# Shaping a Minibinder for an Archaeal Lrp/AsnC Regulator

The target, an archaeal Lrp/AsnC family transcriptional regulator or one domain of it: MIYGFVMVQCNTGLERNVYERLKTFDWVEELHPLFGEFDFILRVKADNPNHLAKHIIEEIRSIDGINHTKTFLEASFGPDSLETKG

The starting minibinder, 94 residues long: MSINELFDEYYERFKELVKQGKLDEALRLVAREMRKKGVPRFDIAFVYILLYSRASGELGLKESLEDFVEELYQGKYYDDPDGEYVELFEELNV

Backbone model:
Amino acid sequence: MIYGFVMVQCNTGLERNVYERLKTFDWVEELHPLFGEFDFILRVKADNPNHLAKHIIEEIRSIDGINHTKTFLEASFGPDSLETKG
Amino acid sequence: MSINELFDEYYERFKELVKQGKLDEALRLVAREMRKKGVPRFDIAFVYILLYSRASGELGLKESLEDFVEELYQGKYYDDPDGEYVELFEELNV
């Protein structure tokens, strides 16, 4: 199980529709509005990076009204990722 | 505490410091307090992004949200009591 962030930029006027579609995904744990060049940030989960990439390519990018996304994974500072302590 | 509760707790103080040009001080303040509450580092980074994004939208800050997130990626703003910056997240190219 991995966690990540997805920042989403919507086409003007489509933000509410995108919001409602994003809320339907069970792999999206939290959705928060942003101001500026991105409209939302998502807290997401997946089994591994490849599964997250598939969620983005197949589910998020299929939503009409999304202009751009940027995805970040939780760094290797987690309990099991760095040596003993981060 | 939820992400929304953390945001609501800190935003006005964060914004006031940012208006004074004290972004580094604002970030260190909220990180210190969130660490005392036991907030995981990944969640601290998430709250940072929300705070910066809102303040940027209200105040028109020079540094873009994307550039700010890149600095978090390098751990610049995390208040680490051991004195080291630690990478908080990695970009996934899709």

## The site

The target offers a sheet surface that includes Phe5, Met7, His32, Ile41 and Arg43, flanked by a loop bearing Leu34 and Phe35. The binder lays helices 3 and 4 across this surface. Its short C-terminal strand pairs with the target strand running from Lys70 to Glu74, and its tail reaches target Leu52, Ala53 and Ile56.

All structures and effects on binding here are a computer model's presumably reasonable guesses, not measurements. Each round changes the parent sequence, the best binder so far, which stays in place unless a variant improves on it.

## Helix 3 and the loop before the strand

Round 1 combines L50K and V86R. Binder Leu50 rests against target His32, while Val86 grazes target Leu82. In the computational screen, the pair is predicted to weaken binding. Lys50 keeps the packing and adds a hydrogen bond to His32, Arg86 finds no steady partner, and binder Glu66 sits near the like charge of target Glu37. The new bond may not repay the cost of partly burying a lysine, though either change could be responsible.

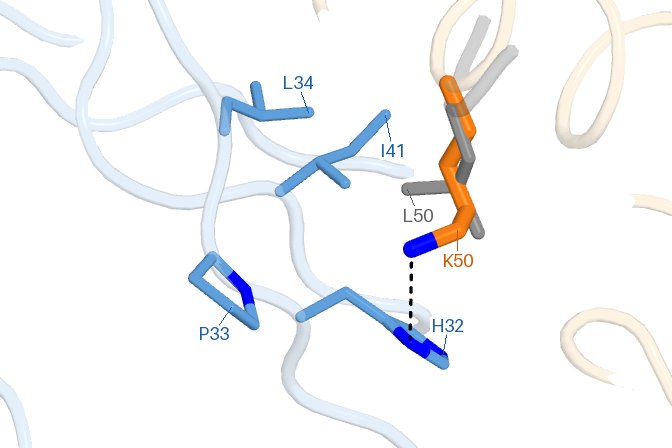
L50K beside target His32 and Leu34, with the old side chain gray, the new one orange and target residues blue. Each close-up shows one of several predicted models, with close polar atoms joined by dashes; a bond that most other predictions lack is treated as absent in the text.

Round 2 makes R54V and E87W. Binder Arg54 lies on target Phe35, and Glu87 brushes target Ala75 and Phe77. When it comes to this pair, predicted binding gets worse. Val54 still meets Phe35, and Trp87 reaches target Pro79 and Leu82. A short, branched valine may cover the ring less well and suit the helix poorly, but its effect cannot be separated from the tryptophan's.

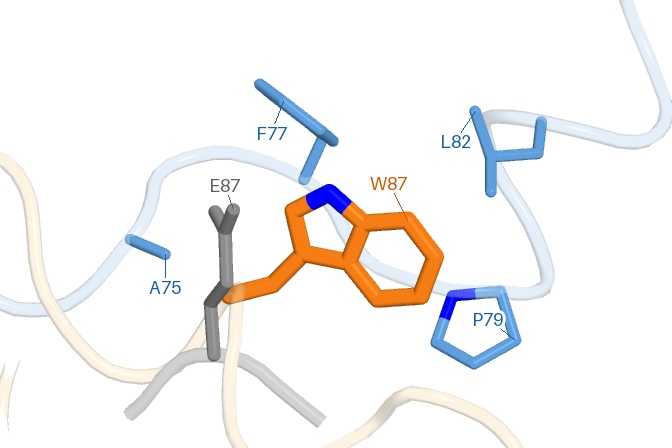
E87W with target Ala75, Phe77, Pro79 and Leu82.

Round 3 tries F42Y alone. Binder Phe42 nestles among target Tyr3, Gly4, Phe5, Arg43 and Glu74. The result is a predicted regression from the parent sequence. Of those partners Tyr42 keeps only Glu74; elsewhere, binder Glu91 gains packing on target Lys70 and binder Val94 leaves target Ala53. The pocket seems to have no comfortable place for an added hydroxyl.

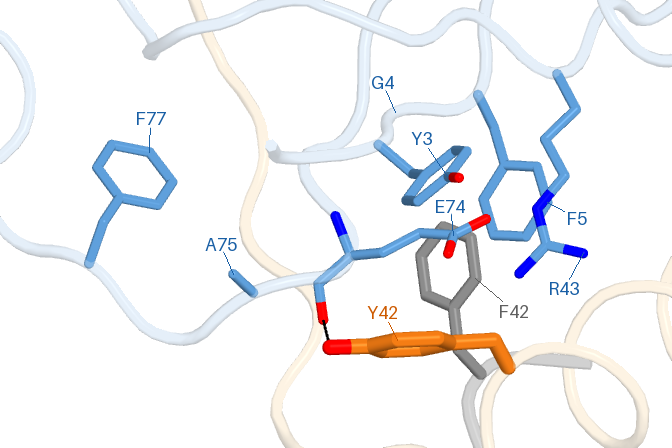
F42Y among target Tyr3, Gly4, Phe5, Arg43 and Glu74.

Round 4 joins D43E to S53M. Binder Asp43 forms a salt bridge with target Arg43, while Ser53 touches target Leu34 and hydrogen-bonds to the backbone of Phe35. The screen predicts weaker binding. The variant has no reliably placed complex, so its contacts cannot be read. Both side chains grow longer, and either might upset a close fit.

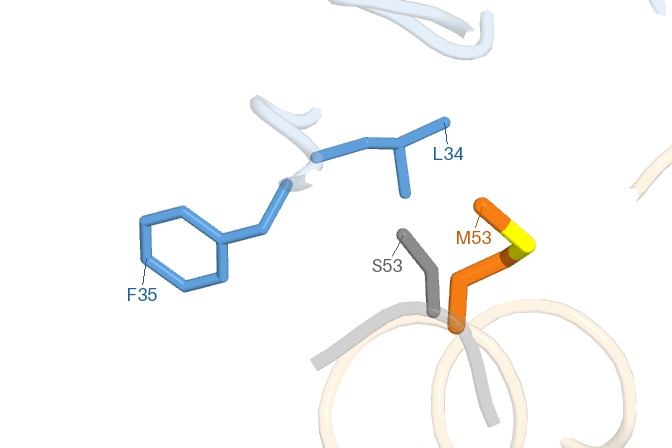
S53M beside target Leu34 and Phe35.

## The C-terminal segment

Round 5 makes E87L, replacing the binder glutamate that skims target Ala75 and Phe77. Here predicted binding gets better, and E87L enters the parent sequence. Leu87 has no lasting target contact, and binder Glu66 lies near target Glu37, so the contacts do not explain the gain. Removing a charge from an acidic binder facing an acidic target may help, although Trp87 did so too in a pair that fared worse.

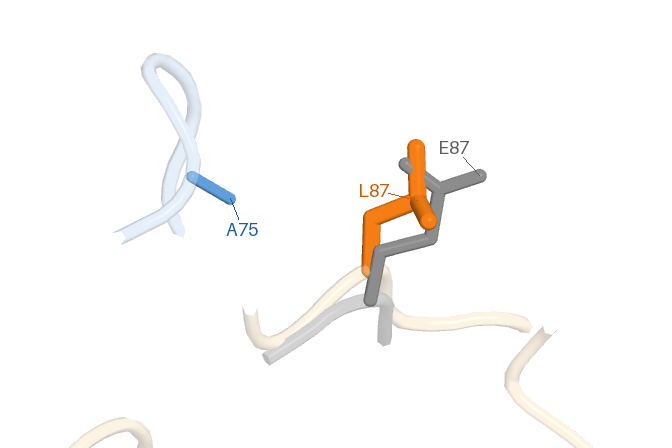
E87L near target Ala75.

Round 6 tests L92K. Binder Leu92 fits among target Leu52, Ala53, Thr71 and Leu73, and shares a backbone hydrogen bond with Thr71. The model rates this a step back from the parent sequence. Lys92 keeps that bond and its packing on Thr71 and Leu73, but loses Leu52 and Ala53. Binder Val94 also lets go of target Ala53 and Arg61, while binder Phe89 picks up Leu73. A charged tip in this greasy recess probably unsettles the tail.

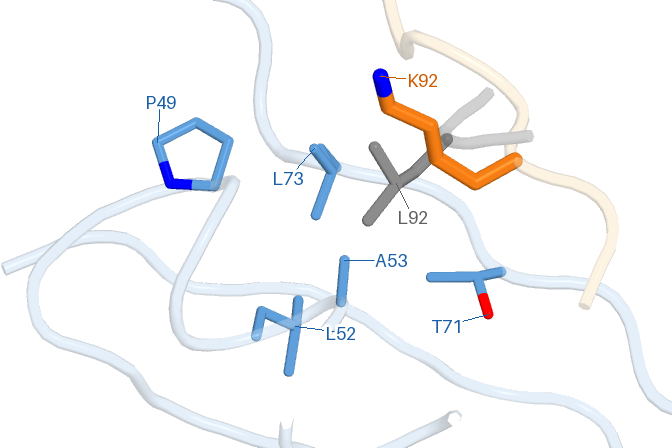
L92K among target Leu52, Ala53, Thr71 and Leu73.

Round 7 introduces Y85S, at a binder tyrosine with no steady hold on the target. The screen predicts essentially unchanged binding, and the change is set aside. Ser85 is equally unengaged, though binder Leu87 now touches target Phe77. Position 85 appears to contribute little to recognition.

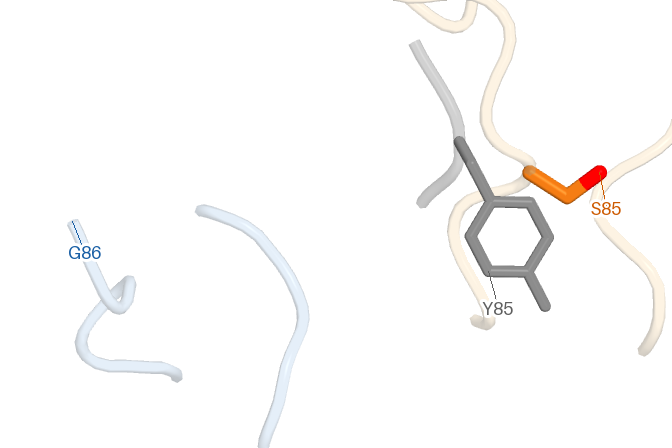
Y85S near target Gly86.

## Helices 3 and 4

Round 8 pairs G57A with Y73R. Binder Gly57 scarcely reaches target Phe35, and Tyr73 leans on target Phe72. With these two, predicted binding improves, and both are carried forward. Ala57 now packs against Phe35, Arg73 retains Phe72, and binder Ile3 gains contact with target His32, although binder Glu70 loses a salt bridge to target Lys70. An alanine methyl plausibly fills a gap and steadies the helix, but the credit belongs to the pair.

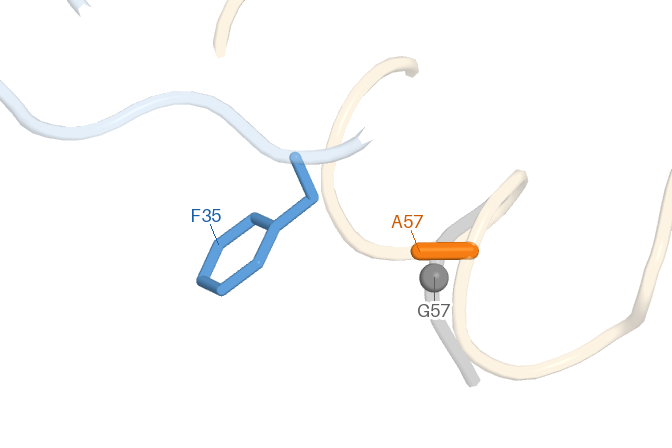
G57A beside target Phe35.

Round 9 makes D43F and E66D. Binder Asp43 pairs with target Arg43; Glu66 lies against target Phe38, forms a salt bridge with Lys70 and has a backbone hydrogen bond with Glu37. The outcome is a large predicted regression. Phe43 touches Arg43 but cannot balance its charge. Asp66 keeps Phe38 and Lys70 but loses the Glu37 bond, and binder Glu91 loses its own bridge to Lys70. The combined loss of polar partners is a likely cause.

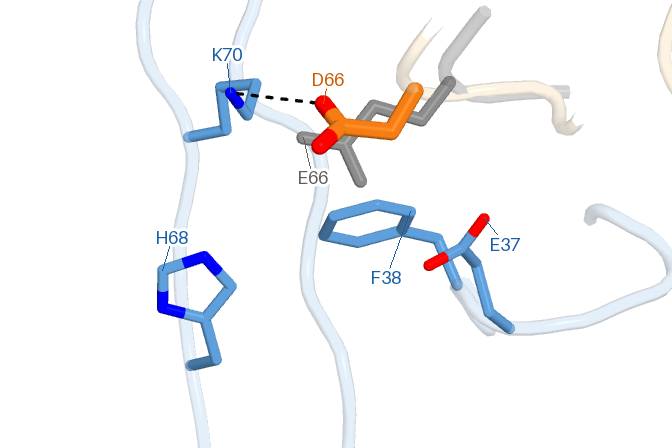
E66D with target Glu37, Phe38, His68 and Lys70.

## The sheet face and its margins

Round 10 combines I3Y and F42H. Binder Ile3 contacts target Glu30 and His32, and Phe42 sits against target Tyr3, Gly4, Phe5 and Glu74. In the screen, the pair is predicted to weaken binding. The new binder Tyr3 retains only Glu30. His42 hydrogen-bonds to target Arg43 and Glu74 but gives up Gly4 and Phe5, and binder Glu66 loses packing on target Lys70. Polar bonds may be a poor exchange for nonpolar burial, though I3Y could share the blame.

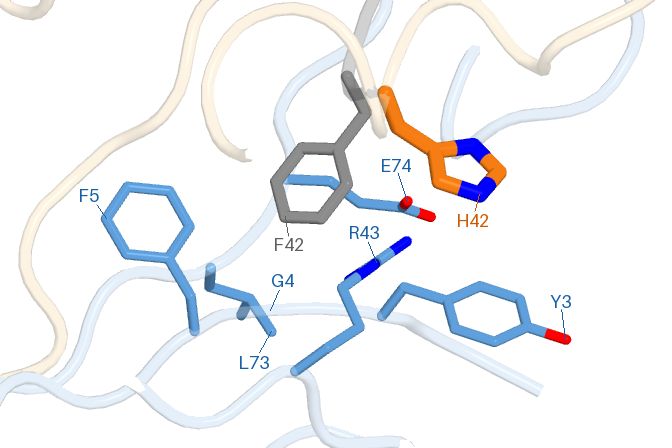
F42H among target Tyr3, Phe5, Arg43 and Glu74.

Round 11 brings F46N and F89I. Binder Phe46 spans target Phe5, His32, Ile41, Leu42 and Arg43, while Phe89 meets target Phe5 and Phe72. For this pair, predicted binding gets far worse. The model settles on no dependable arrangement of the chains. Removing both rings around Phe5 presumably hollows out the center of the interface.

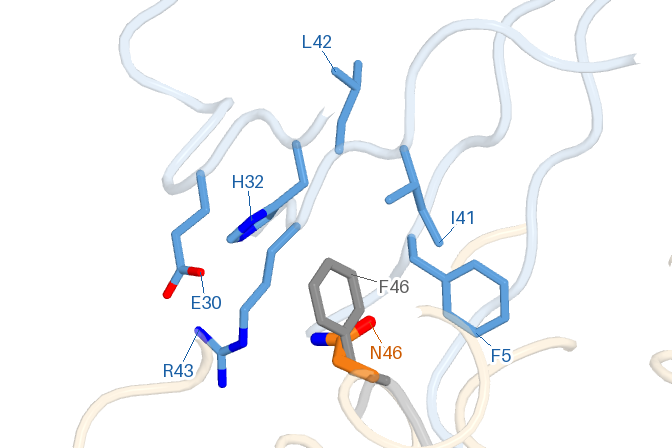
F46N, laid onto the parent sequence's pose, with target Phe5, His32, Ile41 and Arg43.

Round 12 reverses charges with E71K and E90R. Binder Glu71 has no regular target partner, and Glu90 pairs through its backbone with target Leu73. The prediction shows no real change from the parent sequence, and neither is kept. Lys71 stays free, while Arg90 preserves the backbone bond and adds packing on Leu73. Strand pairing uses main-chain atoms, which probably explains the tolerance.

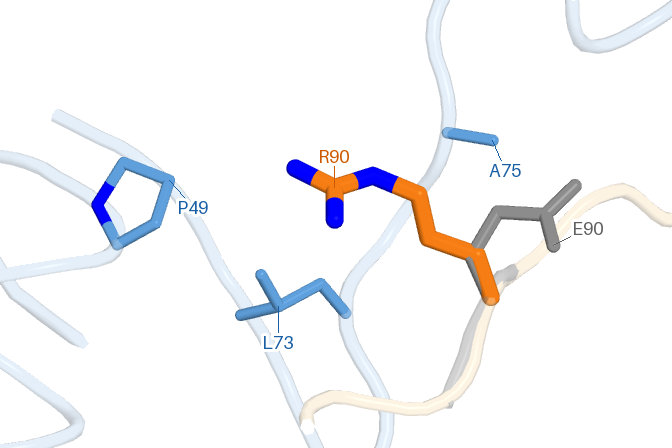
E90R with target Pro49, Leu73 and Ala75.

Round 13 makes F46S alone, removing the binder ring that covers target Phe5, His32 and Ile41 and their neighbors. The screen predicts much weaker binding. Again no trustworthy pose emerges. This time the loss belongs to position 46 alone, suggesting that a small polar residue cannot replace this broad hydrophobic anchor.

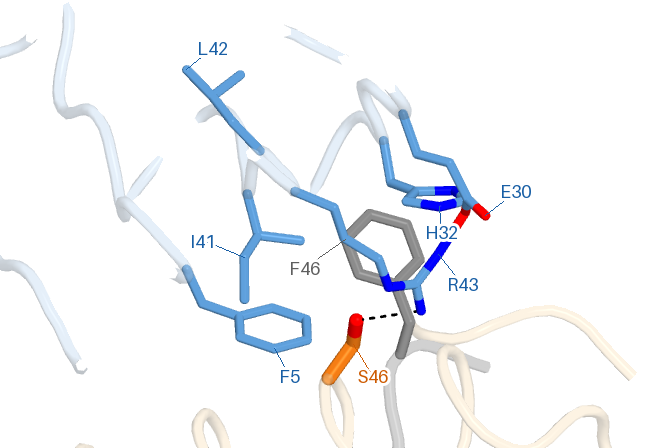
F46S with target Phe5, His32, Ile41 and Arg43.

Round 14 couples F42E with V94T. Binder Phe42 occupies its pocket by target Phe5 and Glu74; Val94 touches target Ala53 and Ile56 and has a backbone hydrogen bond with Arg61. Here predicted binding declines. Glu42 is left against the like charge of Glu74, and Thr94 keeps only the Arg61 bond. Binder Leu92 also loses Ala53, while binder Phe46 gains target Glu30. Both repulsion and lost nonpolar packing could contribute.

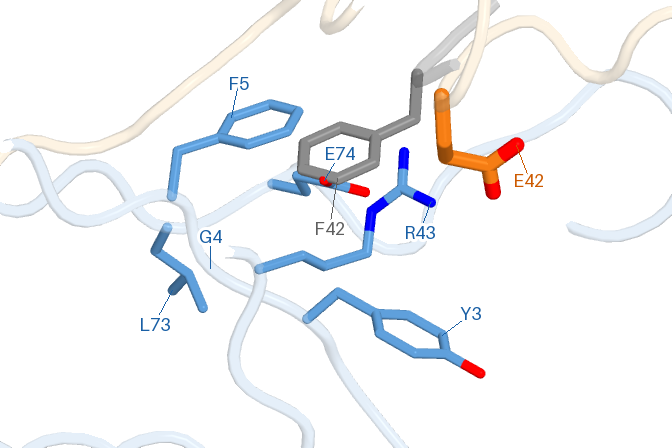
F42E among target Tyr3, Phe5, Arg43 and Glu74.

Round 15 tries F42Q with E91I. Besides the same Phe42 pocket, this involves binder Glu91, which bridges to target Lys70 and rests on Phe72. The variant falls far below the parent sequence in predicted binding. Its placement is too uncertain to assign contacts. A polar amide in the pocket and the removal of a salt bridge are both plausible causes.

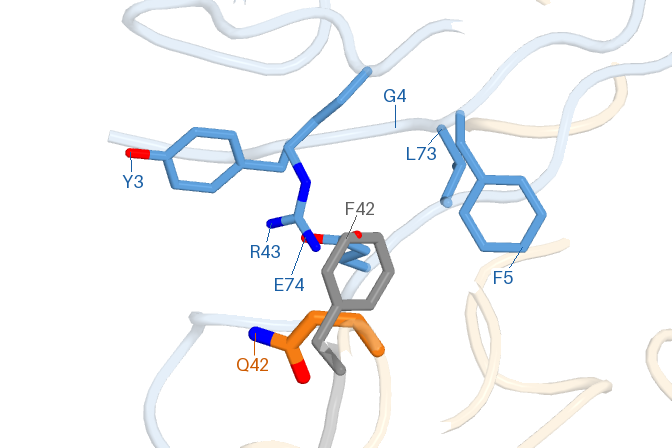
F42Q with target Tyr3, Gly4, Phe5 and Glu74.

## Along helix 3, from the Phe35 loop to the sheet

Round 16 makes S53A, removing the binder hydroxyl that hydrogen-bonds to the backbone of target Phe35. The screen predicts about the same binding, so serine stays. Ala53 only grazes target Leu34 and Phe35. The serine's bond seems to be worth little, or alanine's preference for helices offsets its loss.

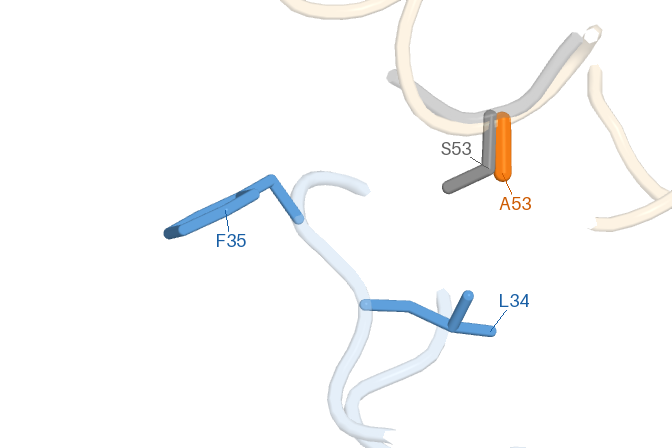
S53A beside target Leu34 and Phe35.

Round 17 tests R54M, at the binder arginine lying on target Phe35. With this change, predicted binding gets worse. Met54 still packs there, and binder Phe46 and Val94 gain target Glu30 and Ile57, respectively, so the contacts leave the decline unexplained. Since valine also lacks a charge, arginine's attraction to the aromatic ring or the acidic target may be what matters.

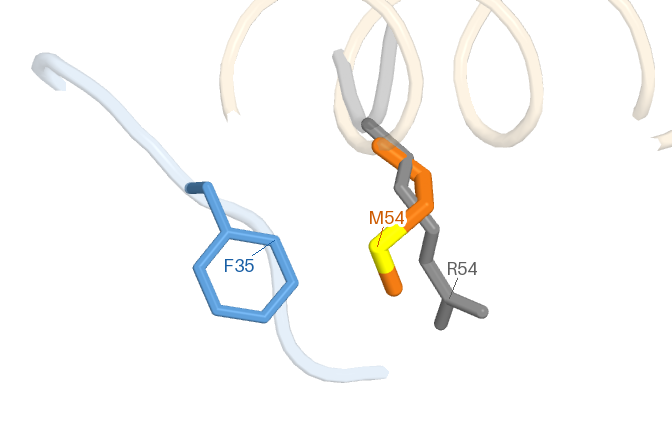
R54M against target Phe35.

Round 18 combines S53N and L88F. Binder Ser53 bonds to the backbone of target Phe35, and Leu88 pairs through its main chain with target Ala75. The result is a predicted improvement on the parent sequence, and both changes are adopted. Asn53 keeps the hydrogen bond and adds packing on target Leu34 and Phe35, while Phe88 preserves the Ala75 pairing. Asparagine may fill the space more snugly than serine or alanine without methionine's length, but its contribution is not isolated.

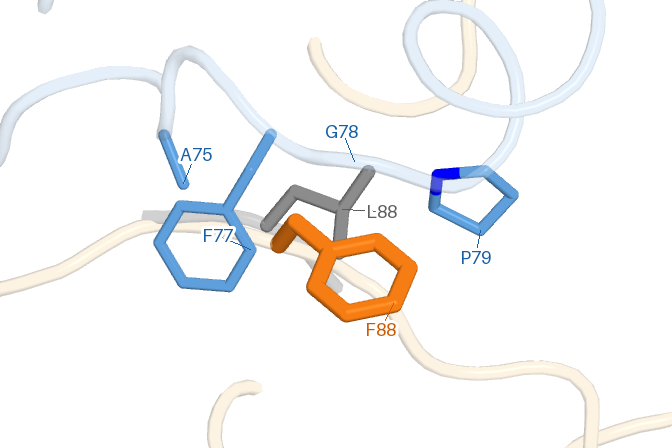
L88F with target Ala75, Phe77, Gly78 and Pro79.

Round 19 makes F42M. Binder Phe42 now contacts target Tyr3, Gly4, Phe5, Leu73 and Glu74. The screen predicts little difference in binding, and phenylalanine is retained. Met42 loses Tyr3 and Leu73 but holds Gly4, Phe5 and Glu74. Set beside the tyrosine, histidine, glutamate and glutamine variants, this suggests that nonpolar character matters more than aromaticity.

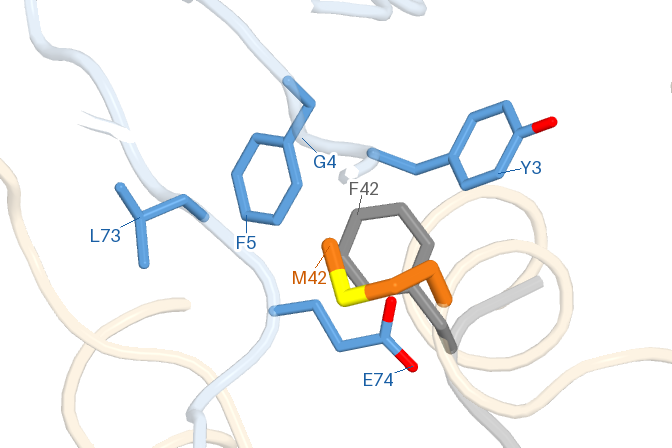
F42M among target Tyr3, Gly4, Phe5, Leu73 and Glu74.

## The assembled interface

The best design comes from round 18 and carries S53N, G57A, Y73R, E87L and L88F. Its interface is modelled with confidence, and its predicted binding is far better than that of the starting design.

Its sequence: MSINELFDEYYERFKELVKQGKLDEALRLVAREMRKKGVPRFDIAFVYILLYNRASAELGLKESLEDFVEELRQGKYYDDPDGEYVLFFEELNV

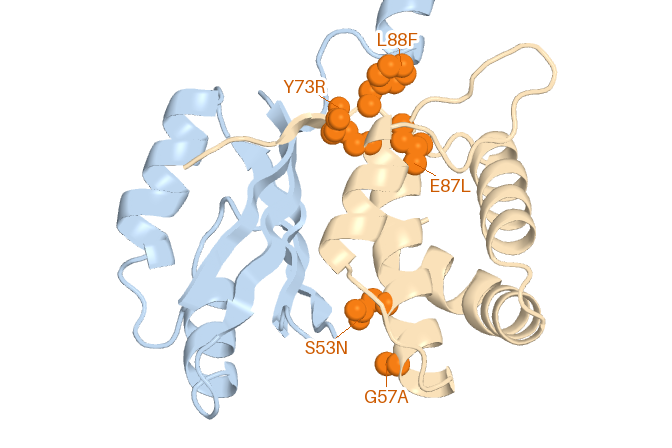
The final complex, with the target pale blue, the binder pale orange and side chains that differ from the start as orange spheres.

The predictions favor a hydrophobic center over target Phe5 and Ile41, with phenylalanine at binder position 46 and phenylalanine or methionine at 42, supported by Ile49, Val69 and Phe89. They also favor leucine at 92, against target Leu52 and Ala53, with Val94 alongside. Binder residues 88, 90 and 92 maintain backbone pairing with the target strand, and the side chain at 90 appears flexible in its requirements.

Around target Phe35, the preferred binder has Arg54, together with Asn53 and Ala57, each of the latter supported only as part of a pair. Leucine is favored over glutamate at 87. Binder Asp43 and Glu66 supply countercharges for target Arg43 and Lys70 and seem worth keeping, though neither was changed alone.

The predictions argue against small polar residues at 46, polar or charged groups at 42, lysine at 92 and replacing Arg54 with a nonpolar residue. On this target, an extra hydrogen bond appears unlikely to compensate for lost hydrophobic packing.